Designing a minibinder against an Acinetobacter immunity protein 30 domain

The target is an immunity protein 30 domain-containing protein from Acinetobacter, or possibly one domain of it: MKKFIEKVNNVLALIRSDHNSNIQKYSLNIISYVETLDYLEEQEFIFSFLFKVSKATEDDLENFSSAVYLLVNEQVNFFDQKFHYYNELNDDWEPYSSELFSKSLINNNFTHPINGKKISKNEYFDLVQPYFVASDELLGESFESQ

The starting design is a 71-residue minibinder: MLTEEEKDRLLDKLFSRLFELRQQGIDDSNYEEYRDLLIDVKVLIKLIYNDDDGLPNYEEEIAKARAARRQ

The two are predicted to dock like this:
Amino acid sequence: MKKFIEKVNNVLALIRSDHNSNIQKYSLNIISYVETLDYLEEQEFIFSFLFKVSKATEDDLENFSSAVYLLVNEQVNFFDQKFHYYNELNDDWEPYSSELFSKSLINNNFTHPINGKKISKNEYFDLVQPYFVASDELLGESFESQ
Amino acid sequence: MLTEEEKDRLLDKLFSRLFELRQQGIDDSNYEEYRDLLIDVKVLIKLIYNDDDGLPNYEEEIAKARAARRQ
């Protein structure tokens, strides 16, 4: 975990922002929480959960978002961002292709994940959402610590 | 009455929309949508975490907050 704290601090030192202290705080709170977890390879995190563990408030949502994406940034590589979609037939969330998500945004073309029919952008974002998992680098450190 | 899991899912839905819009970049074509989503998320956070007295009518509270923004 010290390795990731150093990576966070190094990236923030390169970014000139008046908000670095808040971004650092939220990032380190998330890292500290993840350090307490067993079976890290089985853990999946959504924004609402990360918001709670980050200790961010509703008045600082932009810095909270910046903290989450700092942990995804390749220079930190603490989280991988993945996608899932709500399958109403199963009443459950199922894996969704990151490549298809990116294509949908680039082409501004949104289709329902189950039936392929064209839907609005708003309907698409209700159905297809990101989640976060430990990166392979983080999982490698977790195994070494045990 | 919402469970903690239901509260988390509702809030996550709005976070996901808000932050994906921010990742795309905020410009004149989407600024109003971003501002409305930001208000929605702020209202919902307060209703979920600061008001335990019952199931909030969050759609009505969001509509009130959006109307108040015009003032």
């Amino acid at each position: 975990m010290k390795k990731f704290i150093e990576k966070v601090n190094n990236v923030l030192a390169l970014i000139r922002s008046d908000h670095n202290s808040n971004i650092q705080k939220y990032s380190l709170n998330i890292i500290s929480y993840v350090e307490t977890l067993d079976y890290l390879e089985e853990q999946e995190f959504i924004f609402s959960f990360l918001f709670k563990v980050s200790k961010a408030t509703e008045d600082d949502l932009e810095n909270f978002s910046s903290a989450v994406y700092l942990l995804v940034n390749e220079q930190v590589n603490f989280f991988d961002q993945k996608f899932h979609y709500y399958n109403e037939l199963n009443d459950d969330w199922e894996p969704y292709s990151s490549e298809l998500f990116s294509k949908s945004l680039i082409n501004n073309n949104f289709t329902h994940p189950i039936n392929g029919k064209k839907i609005s952008k708003n309907e698409y974002f209700d159905l297809v959402q990101p989640y976060f998992v430990a990166s392979d680098e983080l999982l490698g450190e977790s195994f070494e610590s045990q | 009455m919402l469970t903690e899991e239901e509260k988390d899912r509702l809030l996550d839905k709005l976070f996901s929309r808000l932050f994906e819009l921010r990742q795309q970049g905020i410009d004149d074509s989407n600024y109003e949508e971003y501002r409305d989503l930001l208000i929605d998320v702020k209202v919902l956070i307060k209703l979920i975490y600061n008001d335990d007295d019952g199931l909030p009518n969050y759609e009505e509270e969001i509509a009130k907050a959006r109307a108040a923004r015009r003032q």

The site is mostly helical. The target offers hydrophobic side chains around Phe47, Phe51 and Leu61, and more around Phe101 and Phe125, with acidic Glu58, Asp59, Glu62 and Asp126 alongside. The binder meets it with two helices.

Every structure and outcome here reflects a computational view of the interface, not a laboratory measurement. Each step mutates the best binder so far, called the reference, and is judged against it.

1. The mutations are K13Q, L21N and K42L. Binder Lys13 and Lys42 rest against target Asp126 and Glu58 respectively, while Leu21 has no steady partner. This variant is predicted to bind far worse, and no reliable placement emerges. Removing positive charges beside acidic residues may contribute, though the mutations cannot be separated.

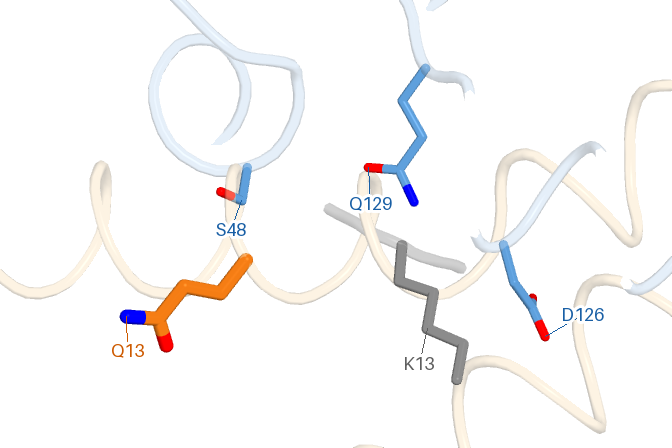
K13Q overlaid on the earlier pose near target Ser48, Asp126 and Gln129, with the old side chain gray, the new one orange and target residues blue. Throughout, dashed lines are the polar contacts of just the one model drawn; some don't hold up in repeat predictions, and the text doesn't count them.

2. L18Q, R22M and E33L come together. Binder Arg22 touches target Glu62 and hydrogen-bonds to Ser65 and Ser66; binder Leu18 and Glu33 only graze target Leu61 and Asn122. In the prediction, the set greatly underperforms the reference, with no dependable pose. Methionine's inability to make arginine's hydrogen bonds is one plausible cause.

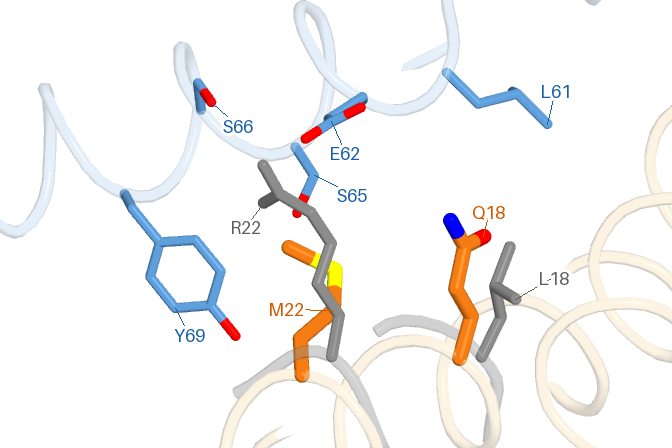
R22M and L18Q near target Leu61, Glu62, Ser65 and Ser66.

3. D8S shortens binder Asp8, which forms a salt bridge with target Lys52 and a backbone hydrogen bond to target Ser48. The variant is expected to be a worse binder than the reference. Serine keeps the backbone bond, and binder Asp12 gains one to Ser48, but apparently this does not repay the lost charge pair.

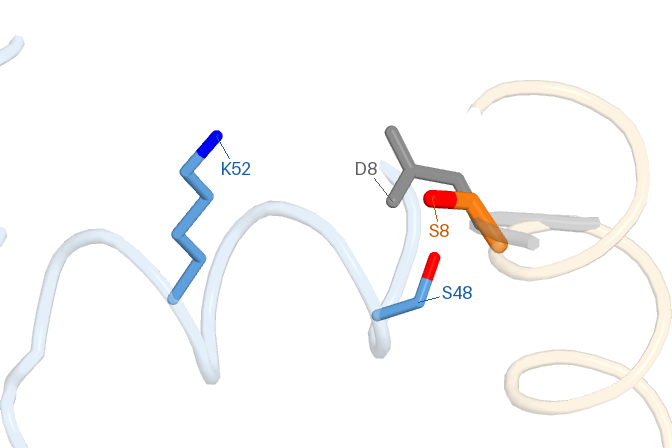
D8S beside target Ser48 and Lys52.

4. This step combines F19M, E20Q and Q24Y. Binder Phe19 sits among target Phe47, Leu61, Phe64 and Ser65, Glu20 meets target Phe101 and Phe125, and Gln24 brushes target Leu105 and Lys121. The modelled interface binds worse. Gln20 adds a bond to the target's Val128 backbone and Tyr24 lies against target Phe101 and Leu105, but Met19 loses target Leu61 and binder Arg22 loses target Ser66. Those losses may outweigh the gains.

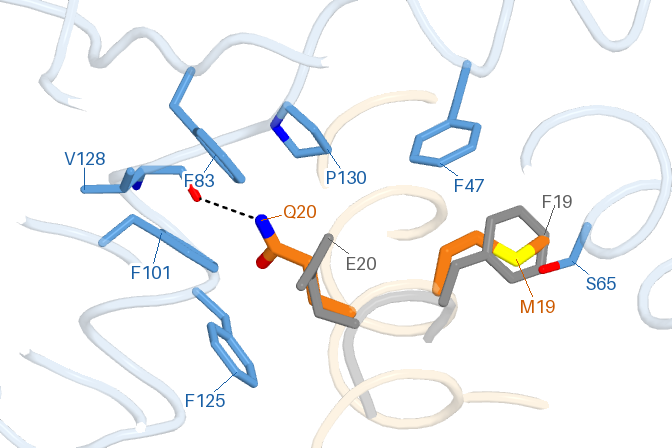
F19M and E20Q with target Phe47, Ser65, Phe101, Phe125 and Val128.

5. F15I replaces a binder ring that contacts target Phe47, Ser48, Phe51 and Leu61. It is computed to fall far below the reference, without a trustworthy bound arrangement. Hydrophobicity alone seems insufficient here: isoleucine branches next to the backbone, which may suit neither the helix nor this surface.

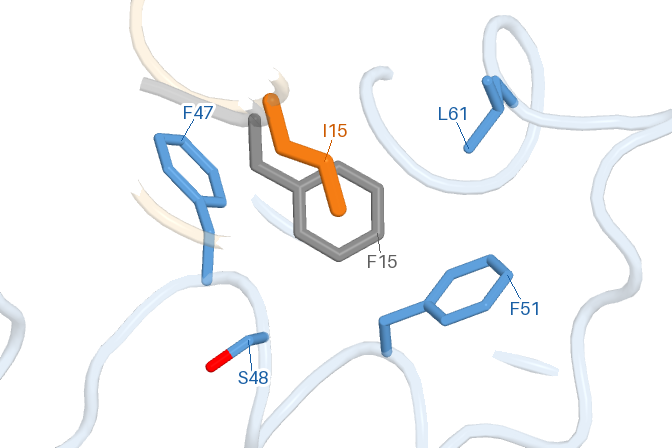
F15I among target Phe47, Ser48, Phe51 and Leu61.

6. K13H, F15Y and E33R alter the binder's contact with target Asp126, its ring beside target Phe47, and its glancing contact with target Asn122. The prediction is a much poorer binder whose position is uncertain. Tyrosine may push a hydroxyl into hydrophobic surroundings, although either accompanying mutation could also be responsible.

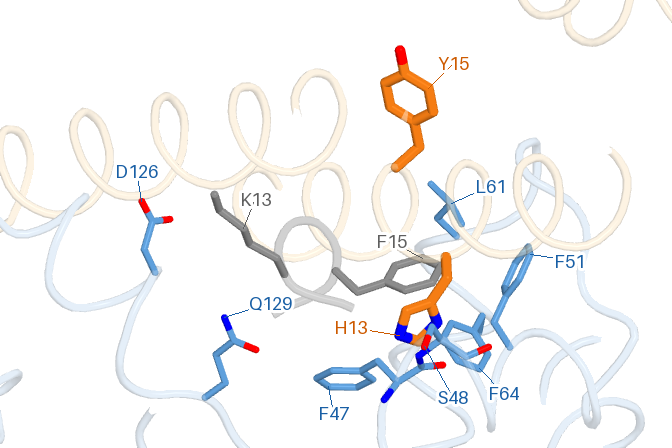
K13H and F15Y overlaid on the earlier pose near target Phe47, Phe51 and Asp126.

7. Next come D8E, D12F and I45L. Binder Asp8 pairs with target Lys52, Asp12 touches target Ile46 and bonds to the target's Phe47 backbone, and Ile45 meets target Phe51 and Glu58. Predicted binding is far weaker, and no convincing complex forms. D12F is the most drastic change chemically, replacing a hydrogen-bond acceptor with a bulky ring, but its effect is not isolated.

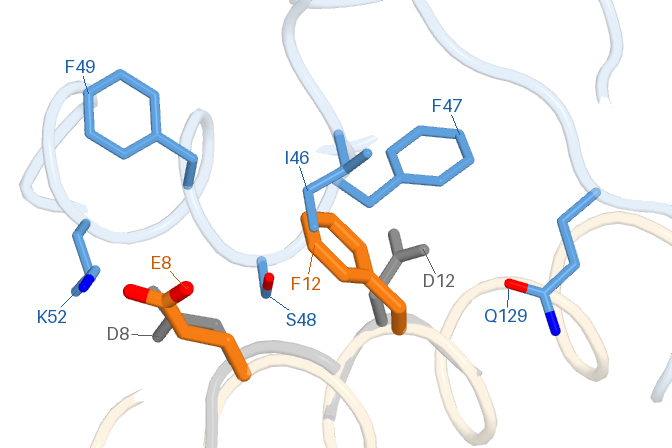
D12F and D8E overlaid on the earlier pose near target Ile46, Phe47 and Lys52.

8. F19M, E33A and K46E change the binder's ring beside target Phe64, its light touch on target Asn122, and its lysine against target Glu58. The set is predicted to trail the reference by a wide margin and cannot be placed reliably. Glu46 may repel the acidic target surface, compounding any cost of losing the ring.

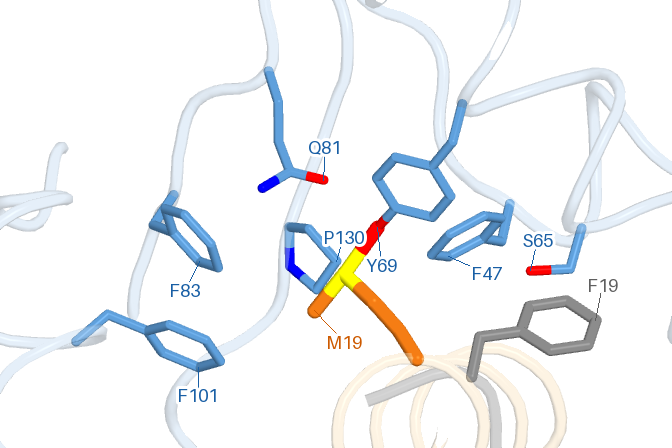
F19M with target Phe47, Ser65, Tyr69 and Phe101.

9. L38R puts a positive charge on the binder's second helix, where Leu38 touches target Leu61. The variant is predicted to be a better binder and becomes the reference. Arg38 forms a salt bridge with target Glu62, binder Arg22 gains a bond to that residue's backbone, and binder Lys42 pairs with target Asp59. Binder Phe15 loses target Leu61, but charge complementarity probably more than compensates.

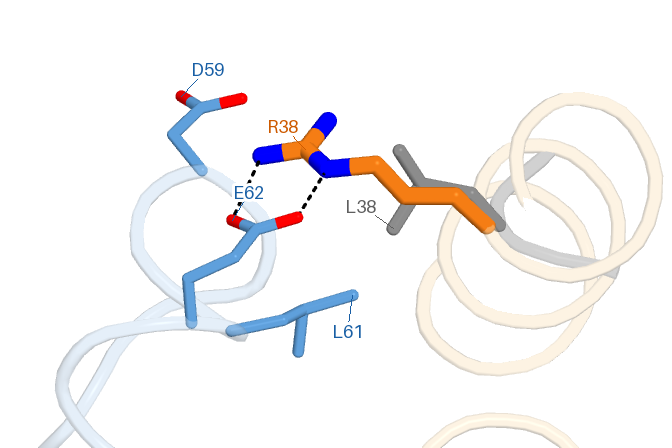
L38R beside target Asp59, Leu61 and Glu62.

10. D12Y, E20K and E33K replace the binder acids at the target's Phe47 backbone, against target Phe101 and Phe125, and at the interface margin. This variant is computed to bind far worse, with no settled pose. Adding positive charge is evidently no general recipe, and an aromatic residue at position 12 is again a suspect.

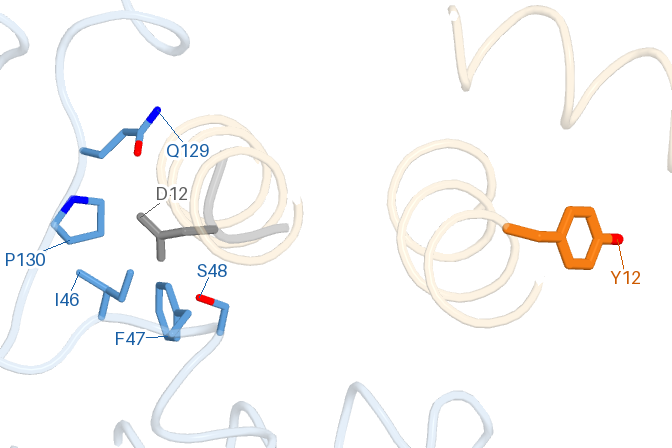
D12Y overlaid on the earlier pose near target Ile46, Phe47 and Ser48.

11. E20L changes only the binder glutamate lying against target Phe101 and Phe125. It roughly matches the reference in predicted binding and is not kept. Leucine retains target Phe101 and trades Phe125 for Pro130, suggesting that this position supplies packing and does not need its charge.

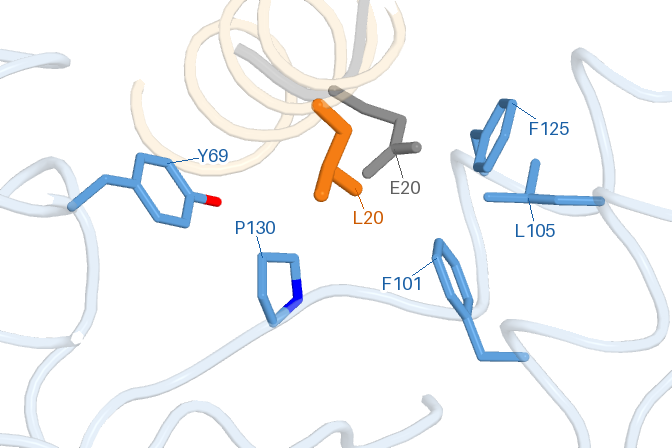
E20L with target Phe101, Phe125 and Pro130.

12. The mutations are E5K, F15L and R17K. Binder Glu5 has no steady partner, Phe15 touches target Phe47, Ser48 and Phe51, and Arg17 now bonds to the target's Asn122 backbone and pairs with target Asp126. The variant is expected to be a better binder, and all three mutations enter the reference. Leu15 keeps target Phe47 and Ser48, while Lys17 keeps the salt bridge, bonds to target Asn122 and touches target Phe125. Binder Lys13 and Gln24 gain target Gln129 and Lys121 respectively; Lys5 stays unengaged. Leucine, branching farther out, may fit where isoleucine does not, but no single mutation can take the credit.

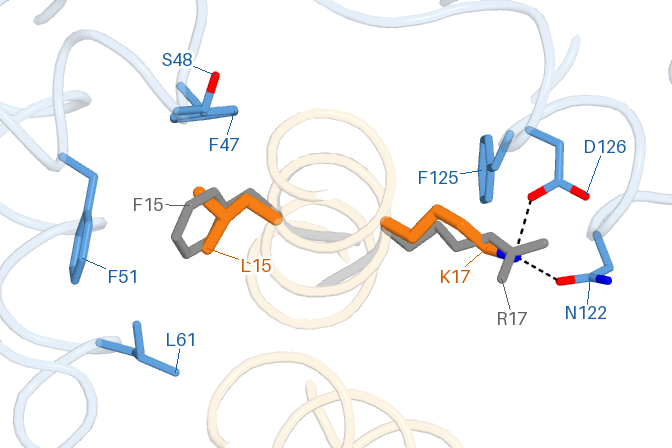
F15L and R17K with target Phe47, Ser48, Asn122, Phe125 and Asp126.

13. R22Q replaces the binder arginine that hydrogen-bonds to target Ser65, Ser66 and the Glu62 backbone. The interface is predicted to bind worse. Glutamine holds only Ser65, and binder Leu15 loses target Ser48. Arginine's reach, charge and multiple donors probably let it span this polar patch.

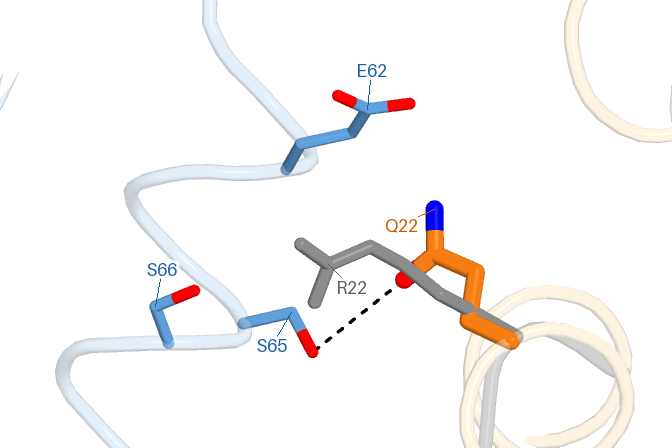
R22Q beside target Glu62, Ser65 and Ser66.

14. D8L, I45V and D52P change the binder's partner for target Lys52, its contact with target Phe51 and Glu58, and a loop residue without steady contacts. The set is computed to be about level with the reference, which stays. Leu8 lies against target Ser48 and Phe49, while Val45 keeps only target Glu58. Binder Glu4 takes over the Lys52 salt bridge and binder Leu15 picks up Phe51, so neighbours may be covering the losses.

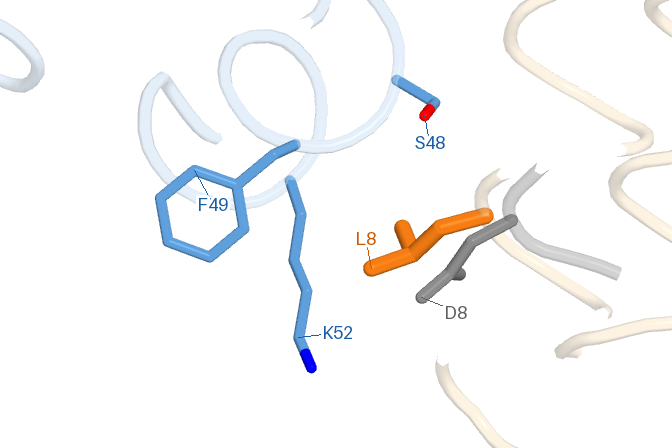
D8L with target Ser48, Phe49 and Lys52.

15. K13N, K17F and V41Y come together. Binder Lys13 and Lys17 both engage target Asp126 and its neighbours, and Val41 touches target Leu61. The modelled variant is a far worse binder, with no credible docking. Losing both charges near Asp126 could explain this, as could crowding by tyrosine.

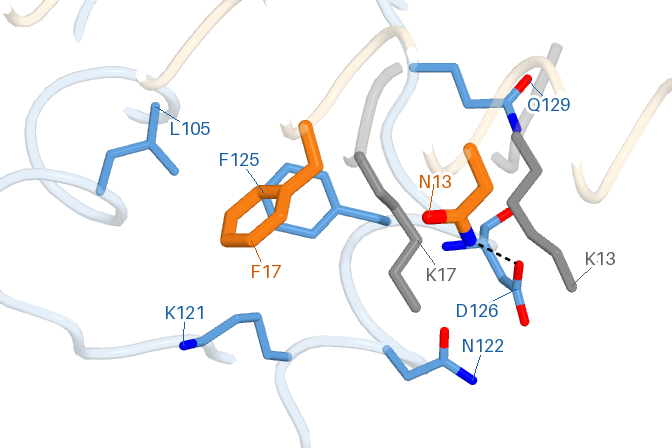
K17F and K13N near target Asn122, Phe125, Asp126 and Gln129.

16. D12E, K17E and K46R alter binder residues at the target's Phe47 backbone, Asp126 and Glu58 respectively. Predicted binding is about the same, and the reference stays. Glu12 adds hydrogen bonds to target Ser48, and Arg46 forms salt bridges with target Glu58 and Asp59. Glu17 keeps only target Phe125, however, and binder Asp8 loses target Ser48 and Lys52. Gains and losses plausibly cancel.

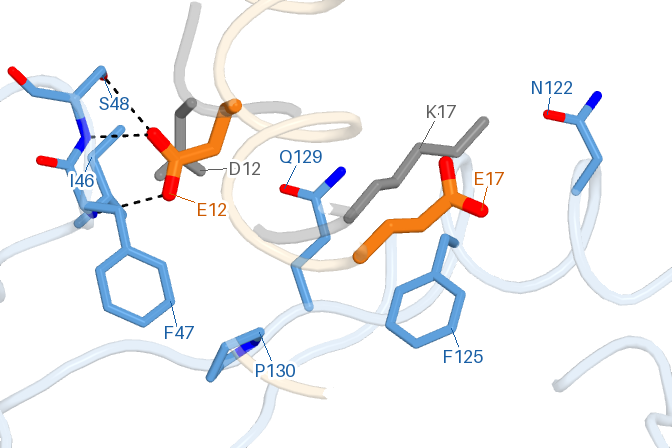
D12E and K17E with target Ile46, Phe47, Ser48, Asn122 and Phe125.

17. D8N, E20I and R22Q change the binder's salt bridge to target Lys52, its packing against target Phe101 and Phe125, and its bonds around target Ser65. The set is predicted to underperform the reference. Ile20 adds target Leu105, but Asn8 loses the salt bridge and Gln22 only skims target Glu62 and Ser65. Since R22Q is costly alone, it is a likely contributor.

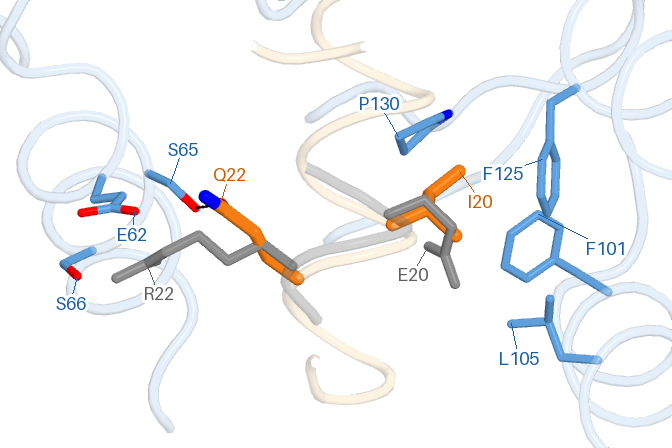
E20I and R22Q with target Glu62, Ser65, Phe101, Leu105 and Phe125.

The best design comes from step 12, carries E5K, F15L, R17K and L38R, and is predicted to bind far better than the start, with a confidently modelled interface: MLTEKEKDRLLDKLLSKLFELRQQGIDDSNYEEYRDLRIDVKVLIKLIYNDDDGLPNYEEEIAKARAARRQ

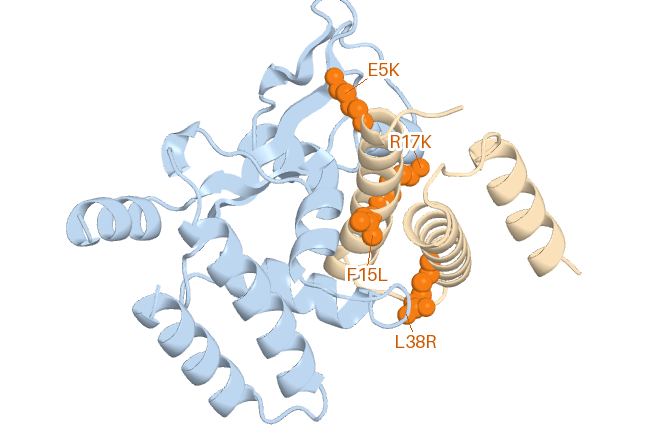
The final complex, with the target pale blue, the binder pale orange and side chains that differ from the start as orange spheres.

The predictions favor a binder with a hydrophobic centre flanked by well-placed polar groups. On the first helix, that means leucine or phenylalanine at position 15 and phenylalanine at 19 against target Phe47, arginine at 22 across target Glu62, Ser65 and Ser66, and an acid at 12 for the target backbone. Binder lysines at 13 and 17 suit target Asp126, and an acid at 8 suits target Lys52, although new contacts elsewhere seem able to offset changes at 8 and 17. Position 20 accepts glutamate or leucine. On the second helix, the predictions favor positive side chains at 38, 42 and 46 facing target Glu58, Asp59 and Glu62, with the clearest evidence for Arg38.

They disfavor isoleucine at binder position 15, glutamine at 22 and serine at 8. Less certainly, because these appear only in combinations, they also disfavor aromatics at 12, methionine at 19 and an acid at 46.